How does a binder grip a surface where acidic and basic side chains crowd around small nonpolar patches? Burying a charge costs it the water around it, while a nonpolar group must fit closely to be useful. This is the problem posed by a site of helix, strand and loop on an Rdx family protein. The binder is a nanobody of 124 residues, numbered sequentially rather than by an antibody scheme.

Target: MARVEIEYCVPCGYRNRALQVAEGVLAGLETELDECRLTMGDHGVFVVRLDDEVVFDVSEDEFDVDAIVRTVRRAL

Starting binder: QVQLQESGGGLVQAGDSLRLSCAASGRTRFTTFMGWFRQAPGKEREFVAGINFIEDSTHYADFVKGRFTISRDNVKNTVYLQMNSLKPEDTAVYYCAARGGILLSWDPSRFKYWGQGTQVTVSS

Computed backbone of the complex, before any changes:
Amino acid sequence: MARVEIEYCVPCGYRNRALQVAEGVLAGLETELDECRLTMGDHGVFVVRLDDEVVFDVSEDEFDVDAIVRTVRRAL
Amino acid sequence: QVQLQESGGGLVQAGDSLRLSCAASGRTRFTTFMGWFRQAPGKEREFVAGINFIEDSTHYADFVKGRFTISRDNVKNTVYLQMNSLKPEDTAVYYCAARGGILLSWDPSRFKYWGQGTQVTVSS
Repeated sequence: MARVEIEYCVPCGYRNRALQVAEGVLAGLETELDECRLTMGDHGVFVVRLDDEVVFDVSEDEFDVDAIVRTVRRAL
Repeated sequence: QVQLQESGGGLVQAGDSLRLSCAASGRTRFTTFMGWFRQAPGKEREFVAGINFIEDSTHYADFVKGRFTISRDNVKNTVYLQMNSLKPEDTAVYYCAARGGILLSWDPSRFKYWGQGTQVTVSS
């Protein structure tokens, strides 16, 4: 069972970034996943999780859709 | 939580070779970078060699100059440092380290998990 969650800050304008990650994840990995979920948040959050484990956090890393997708694929 | 265990250190003479091993256990599938650092007495910990698992690339400090090779065995979750043509200035405690994230950096402060270190001593 593999579930991706993309939590993003709505007031920060992160919607397009969240959609880019979702598109990348689905285009590369949809046959390997049971769920890809967008979660609306606030306070600067942008976090990608696989099975509740953080694989990307904008507060600690540089945004890069291709690298995020590769990191998810590696952790499947 | 990742645990790292180094092995393979020892006392050798200049020109000799050693192979260091770092066995990783725990939540290793979320580890994106692993590498070797070293620290000589009175000096700061410095990067030696590392693997970027996201890009399947290897990286080396300039002082290595082709003498050391980093490699991995994915079945054993083990990273190796083959050290050839050892010099007395290579004398140090060698540490294995690991971290997550995606930003390519070999700054020790970004590494979350560390082994206890293994002493390498090279006599003339």

All structures and outcomes here are computed, with each model judged at its interface, and none is measured.

At the start, the binder's CDR1 loop meets target E53, V55, R74 and A75, while CDR2 lies against target R70 and R74. CDR3 reaches target F56, A67 and the acidic loop from E60 to E62. Every mutation is in the binder, and each variant is made from and compared with the parent, the best design so far.

Does R29->W + G101->Y leave binding intact?

Prediction: No, it impairs binding. In the parent, binder R29 rests against target A75 and hydrogen-bonds to its backbone, and binder G101 grazes target D61. The variant cannot be placed reliably, so its contacts are unknown. Losing the arginine or crowding the glycine's position could be responsible.

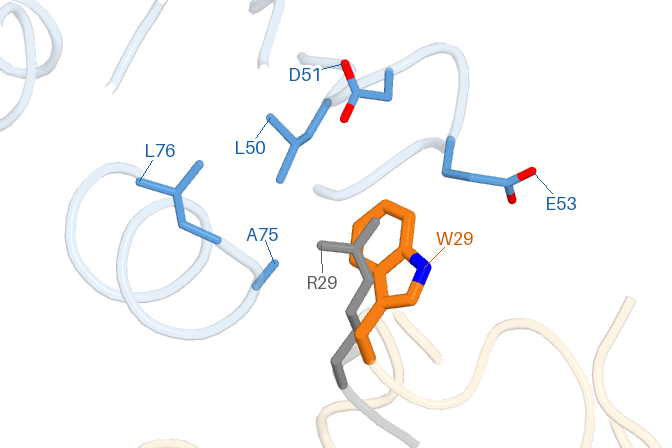
R29->W near target E53, A75 and L76, with the old side chain gray, the new one orange and target residues blue. Only one of the repeated predictions is pictured each time, with dashes for its possible hydrogen bonds; a bond that most other predictions lack is treated as absent in the text.

Suppose G101->D + L103->E were present. Would the nanobody become a poorer binder?

Prediction: Yes, a poorer one. Binder L103 in the parent lies against target D61 and E62, with a backbone hydrogen bond to D61. The variant has no dependable pose. Both mutations bring negative charge toward an acidic loop, so repulsion is plausible, though neither can be blamed individually.

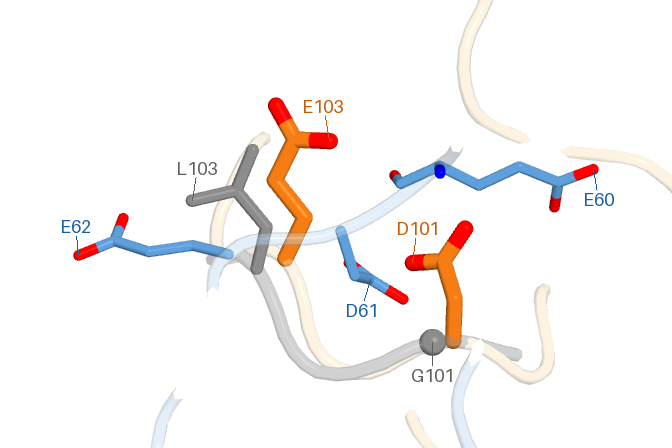
G101->D + L103->E laid onto the parent's pose, beside target E60, D61 and E62.

Would swapping the parent for the E55->Q variant improve our hit?

Prediction: Yes, an improvement. Binder E55 in CDR2 forms a salt bridge with target R70, whereas glutamine only brushes that arginine, so the contacts alone do not explain the gain. Perhaps an exposed salt bridge is worth little, and removing the charge eases repulsion from target acids such as D66. This variant becomes the parent.

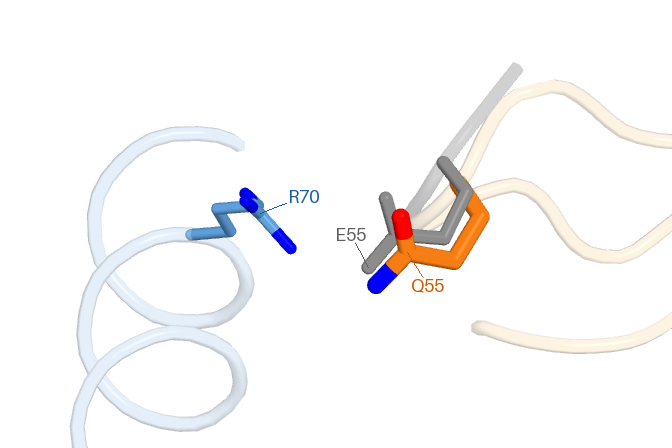
E55->Q beside target R70.

Which word suits the binding of R27->K + I54->L: stronger or weaker?

Prediction: Stronger. In CDR1, K27 keeps the arginine's contact and salt bridge with target E53. In CDR2, L54 still lies against target R70, and adds contact with T71 and a backbone hydrogen bond to R70. Binder L103 loses its nonpolar contact with target D61. A closer seat on the helix may explain the gain, but the mutations are not tested separately. Both are carried forward.

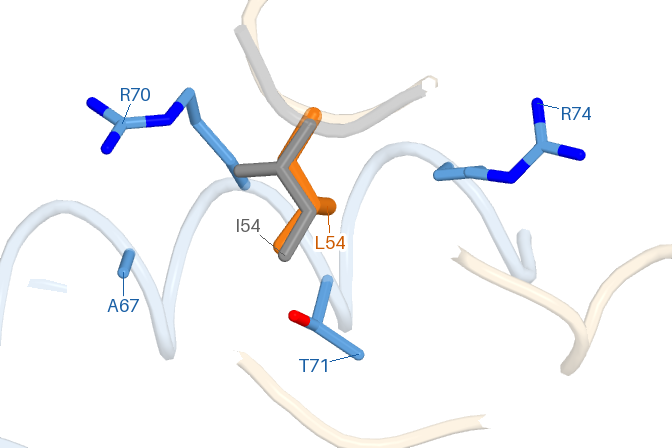
I54->L among target A67, R70, T71 and R74.

Does I102->L reduce the binder's affinity for the target?

Prediction: Yes, it reduces it. Binder I102 in CDR3 nestles among target F56, D61, A67 and T71, with a backbone hydrogen bond to D61. Leucine keeps all of this and also reaches target I68, so no lost contact accounts for the result. Its branch lies farther from the backbone, which may suit the space less well.

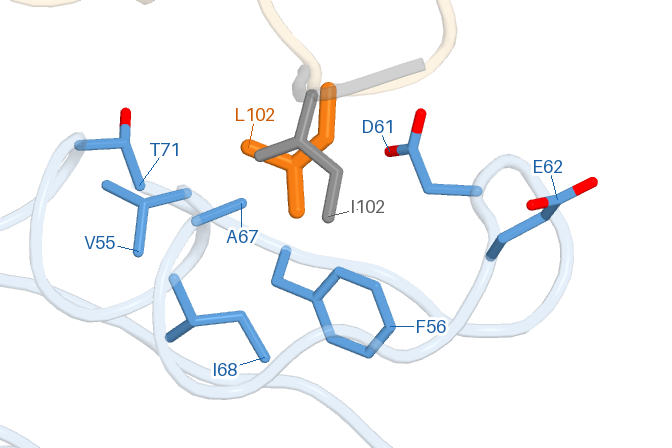
I102->L among target F56, D61, A67, I68 and T71.

Is T31->F expected to be affinity-enhancing or affinity-reducing?

Prediction: Expected to be neither. Binder position 31 in CDR1 hydrogen-bonds to target R74 through its backbone, as either threonine or phenylalanine. The ring finds no new partner, and a new salt bridge from binder R29 to target D51 brings no net benefit. The parent keeps T31.

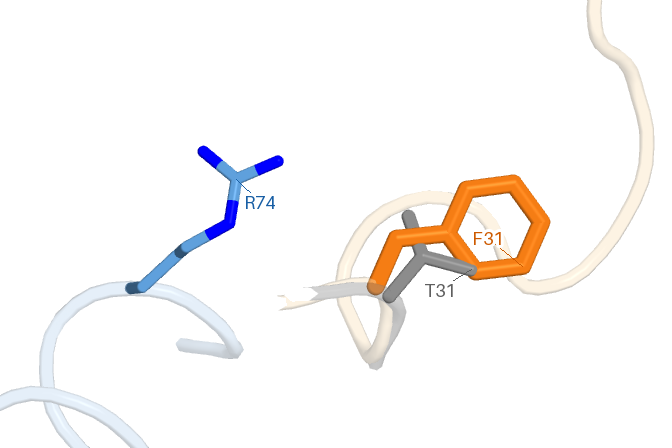
T31->F beside target R74.

Does I102->V leave binding intact?

Prediction: Yes, essentially untouched. Valine gives up side-chain contact with target D61 but keeps the backbone hydrogen bond, stays against target F56, A67 and T71, and reaches I68. Like isoleucine, and unlike leucine, it branches at the beta carbon, which suggests that shape matters more here than length. I102 stays.

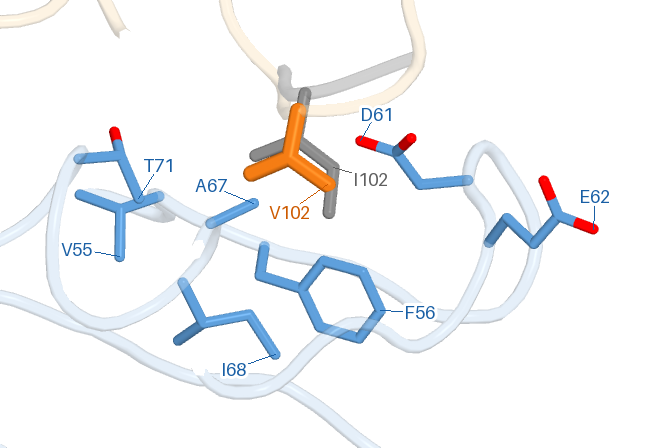
I102->V among target F56, D61, A67, I68 and T71.

Suppose F30->I + T31->I were present. Would this be a poorer binder of the target?

Prediction: Yes, a much poorer one. The parent's F30 in CDR1 sits among target L50, E53, V55 and A75, while its T31 makes the backbone bond to target R74. No trustworthy pose emerges for the variant. Since position 31 tolerates phenylalanine, loss of the ring at 30 is the likelier cause, but isoleucine at 31 could also contribute.

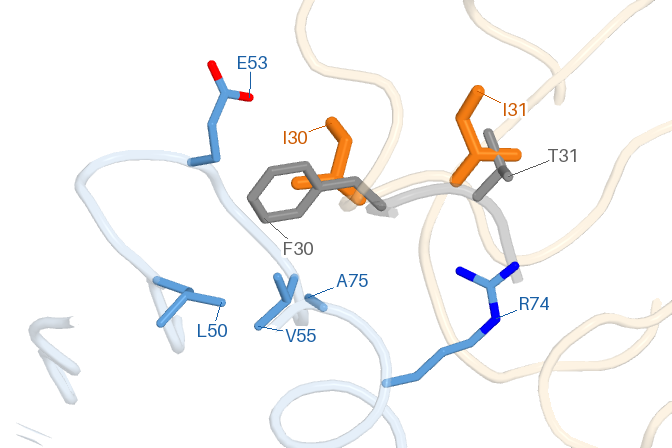
F30->I + T31->I near target L50, E53, V55, R74 and A75.

Would replacing the parent with the F53->L variant improve our hit?

Prediction: No, a setback. Binder F53 in CDR2 lies against target R74, and leucine touches the same residue. The difference probably lies in the kind of contact: an aromatic face can attract arginine's flat, positive end through a cation-pi interaction, which an aliphatic chain cannot offer.

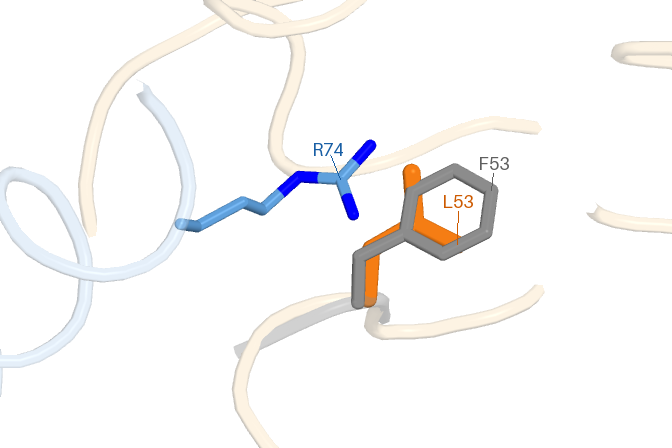
F53->L beside target R74.

Is the binding of the F53->Y variant stronger or weaker?

Prediction: Neither; about equal. Tyrosine preserves both the ring and the contact with target R74, and its hydroxyl picks up no hydrogen bond to the target. Together with the leucine result, this points to the aromatic ring as the useful feature. The parent keeps F53.

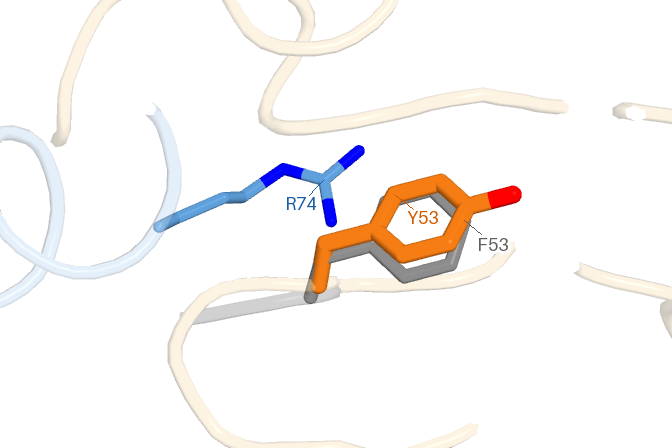
F53->Y beside target R74.

Does T32->E + I102->W reduce affinity for the target?

Prediction: Yes, it reduces it sharply. In the parent, binder T32 in CDR1 skims target T71 and R74, while binder I102 occupies the space beside target F56 and A67. The variant's placement is too uncertain to read. Tryptophan may be too large for that space, or glutamate may be costly to bury, and the pair cannot separate these causes.

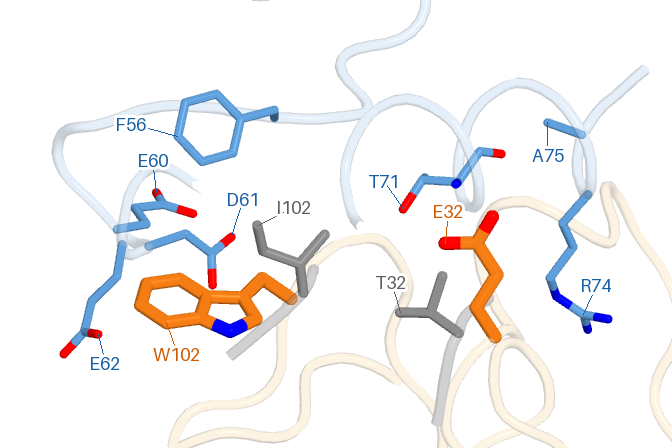
T32->E + I102->W laid onto the parent's pose, near target F56, D61, T71 and R74.

Is Q55->Y expected to enhance affinity or reduce it?

Prediction: Expected to enhance it greatly. Where binder Q55 hardly reaches target R70, tyrosine lies against it and also hydrogen-bonds to target D66. A neutral ring with a hydroxyl seems well matched to this spot, offering a face to the arginine and a donor to the aspartate without the original glutamate's charge. This variant becomes the parent.

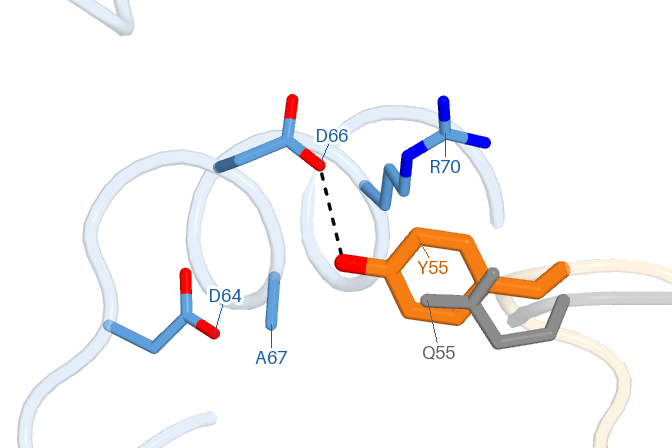
Q55->Y near target D64, D66, A67 and R70.

Does T31->D leave binding intact?

Prediction: No, it impairs binding severely. The backbone hydrogen bond to target R74 survives, but aspartate forms no salt bridge with it, and binder I102 loses contact with target T71. These changes hardly explain so large a drop. Since neutral threonine and phenylalanine both serve, an unpaired negative charge at the interface may be the cost.

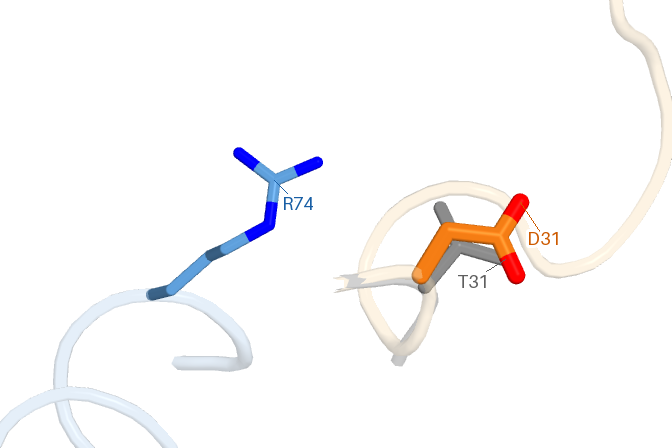
T31->D beside target R74.

Suppose I102->L were present in the parent that now carries Y55. Would it become a poorer binder?

Prediction: Yes, a poorer one. Leucine again retains isoleucine's contacts with target F56, D61, A67 and T71 and adds I68. The same outcome in a different parent supports a preference for beta branching, and shows that touching more residues need not mean a better fit.

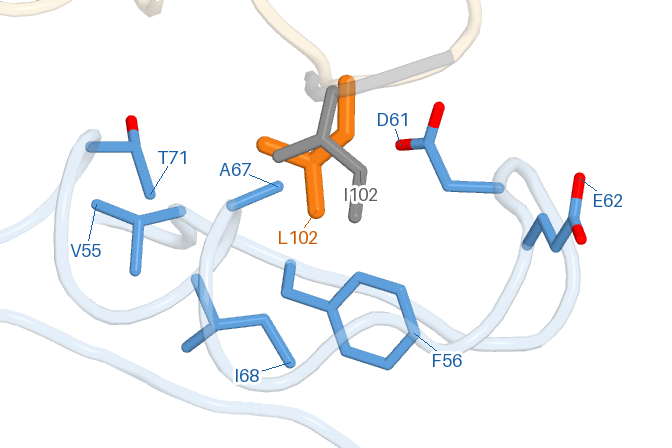
I102->L in the Y55 parent, among target F56, D61, A67, I68 and T71.

Would swapping the parent for the F30->L variant improve our hit?

Prediction: No, a setback. Binder F30 spans target E53, V55 and A75, but leucine reaches only E53. Elsewhere, binder R29 loses its hydrogen bond to target A75, binder I102 its contact with target T71, and binder R110 its salt bridge with target D61. The ring appears to steady the whole interface.

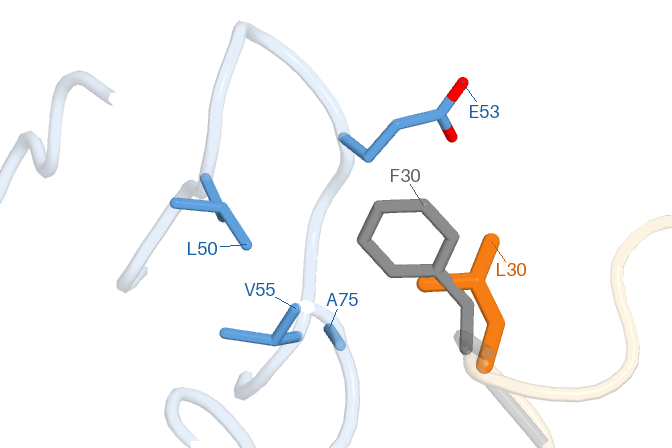
F30->L among target L50, E53, V55 and A75.

Which describes the binding of G101->H + I102->Y: stronger or weaker?

Prediction: Much weaker. Binder G101 only grazes target V55 and D61, whereas histidine presses against target V54, F56 and D61. Tyrosine at 102 keeps target A67 and gains D64, but loses isoleucine's contacts with F56, D61 and T71, including the backbone hydrogen bond. Binder R99 replaces R110 as the salt-bridge partner of target D61. The added bulk seems to rearrange CDR3, though each mutation's share is unknown.

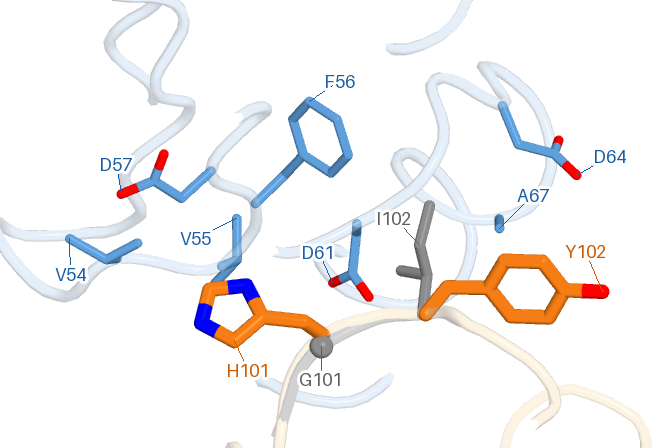
G101->H + I102->Y near target V54, F56, D61, D64 and A67.

Does R29->G + G101->S reduce the binder's affinity?

Prediction: Yes, it reduces it greatly, and the model settles on no reliable pose. Glycine at 29 removes the side chain that holds target A75 in the parent. Serine at 101 adds a side chain near target V55 and D61 and restricts the CDR3 backbone. Either could matter, as neither position is ever changed alone.

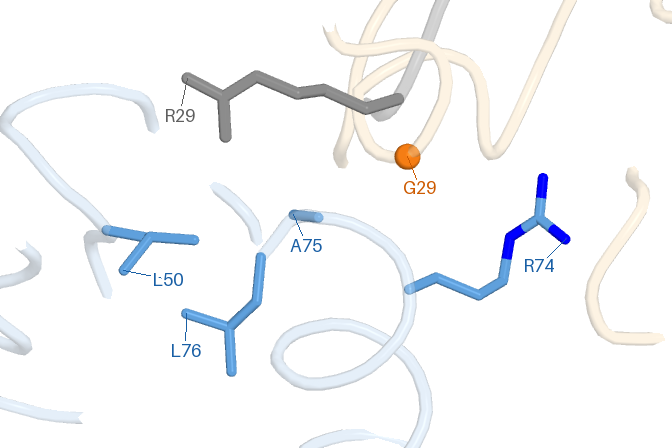
R29->G near target L50, R74, A75 and L76.

The best design overall carries R27->K + I54->L + E55->Y, the last reached by way of glutamine. It is predicted to bind far better than the starting nanobody, with a confidently modelled interface.

Final binder: QVQLQESGGGLVQAGDSLRLSCAASGKTRFTTFMGWFRQAPGKEREFVAGINFLYDSTHYADFVKGRFTISRDNVKNTVYLQMNSLKPEDTAVYYCAARGGILLSWDPSRFKYWGQGTQVTVSS

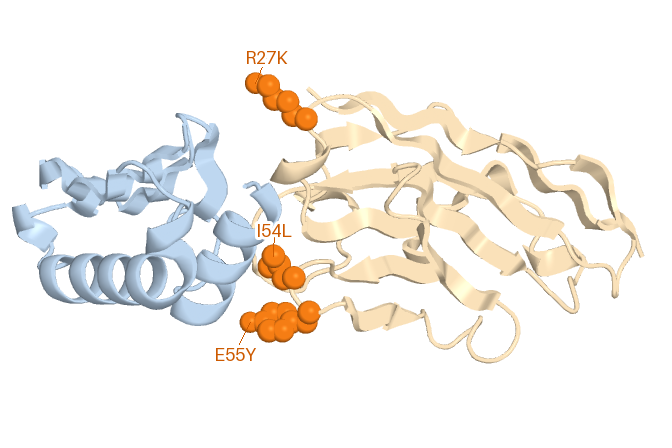
The final complex, with the target pale blue, the binder pale orange and the side chains that differ from the start as orange spheres.

What does this target want from a binder? Along its helix, the predictions favor aromatic rings against arginines: phenylalanine or tyrosine at binder position 53 for target R74, and tyrosine at 55 for target R70 and D66. Between them, leucine at 54 is favored, on evidence shared with K27, whose positive charge pairs with target E53.

They also favor phenylalanine at binder position 30, against target V55 and A75, and beta-branched isoleucine or valine at 102, against target F56, A67 and T71. Position 31 works through its backbone and accepts threonine or phenylalanine. Binder R29, G101 and L103 are best kept, although they are only tested in paired mutations, and binder R110 supplies an untested salt bridge to target D61.

The predictions disfavor leucine at binder positions 30, 53 and 102, bulky pairs at 101 and 102, and acidic side chains at 31 and 55 or facing the target's acidic loop. Even beside a target arginine, they favor a well-fitted neutral group over an opposite charge.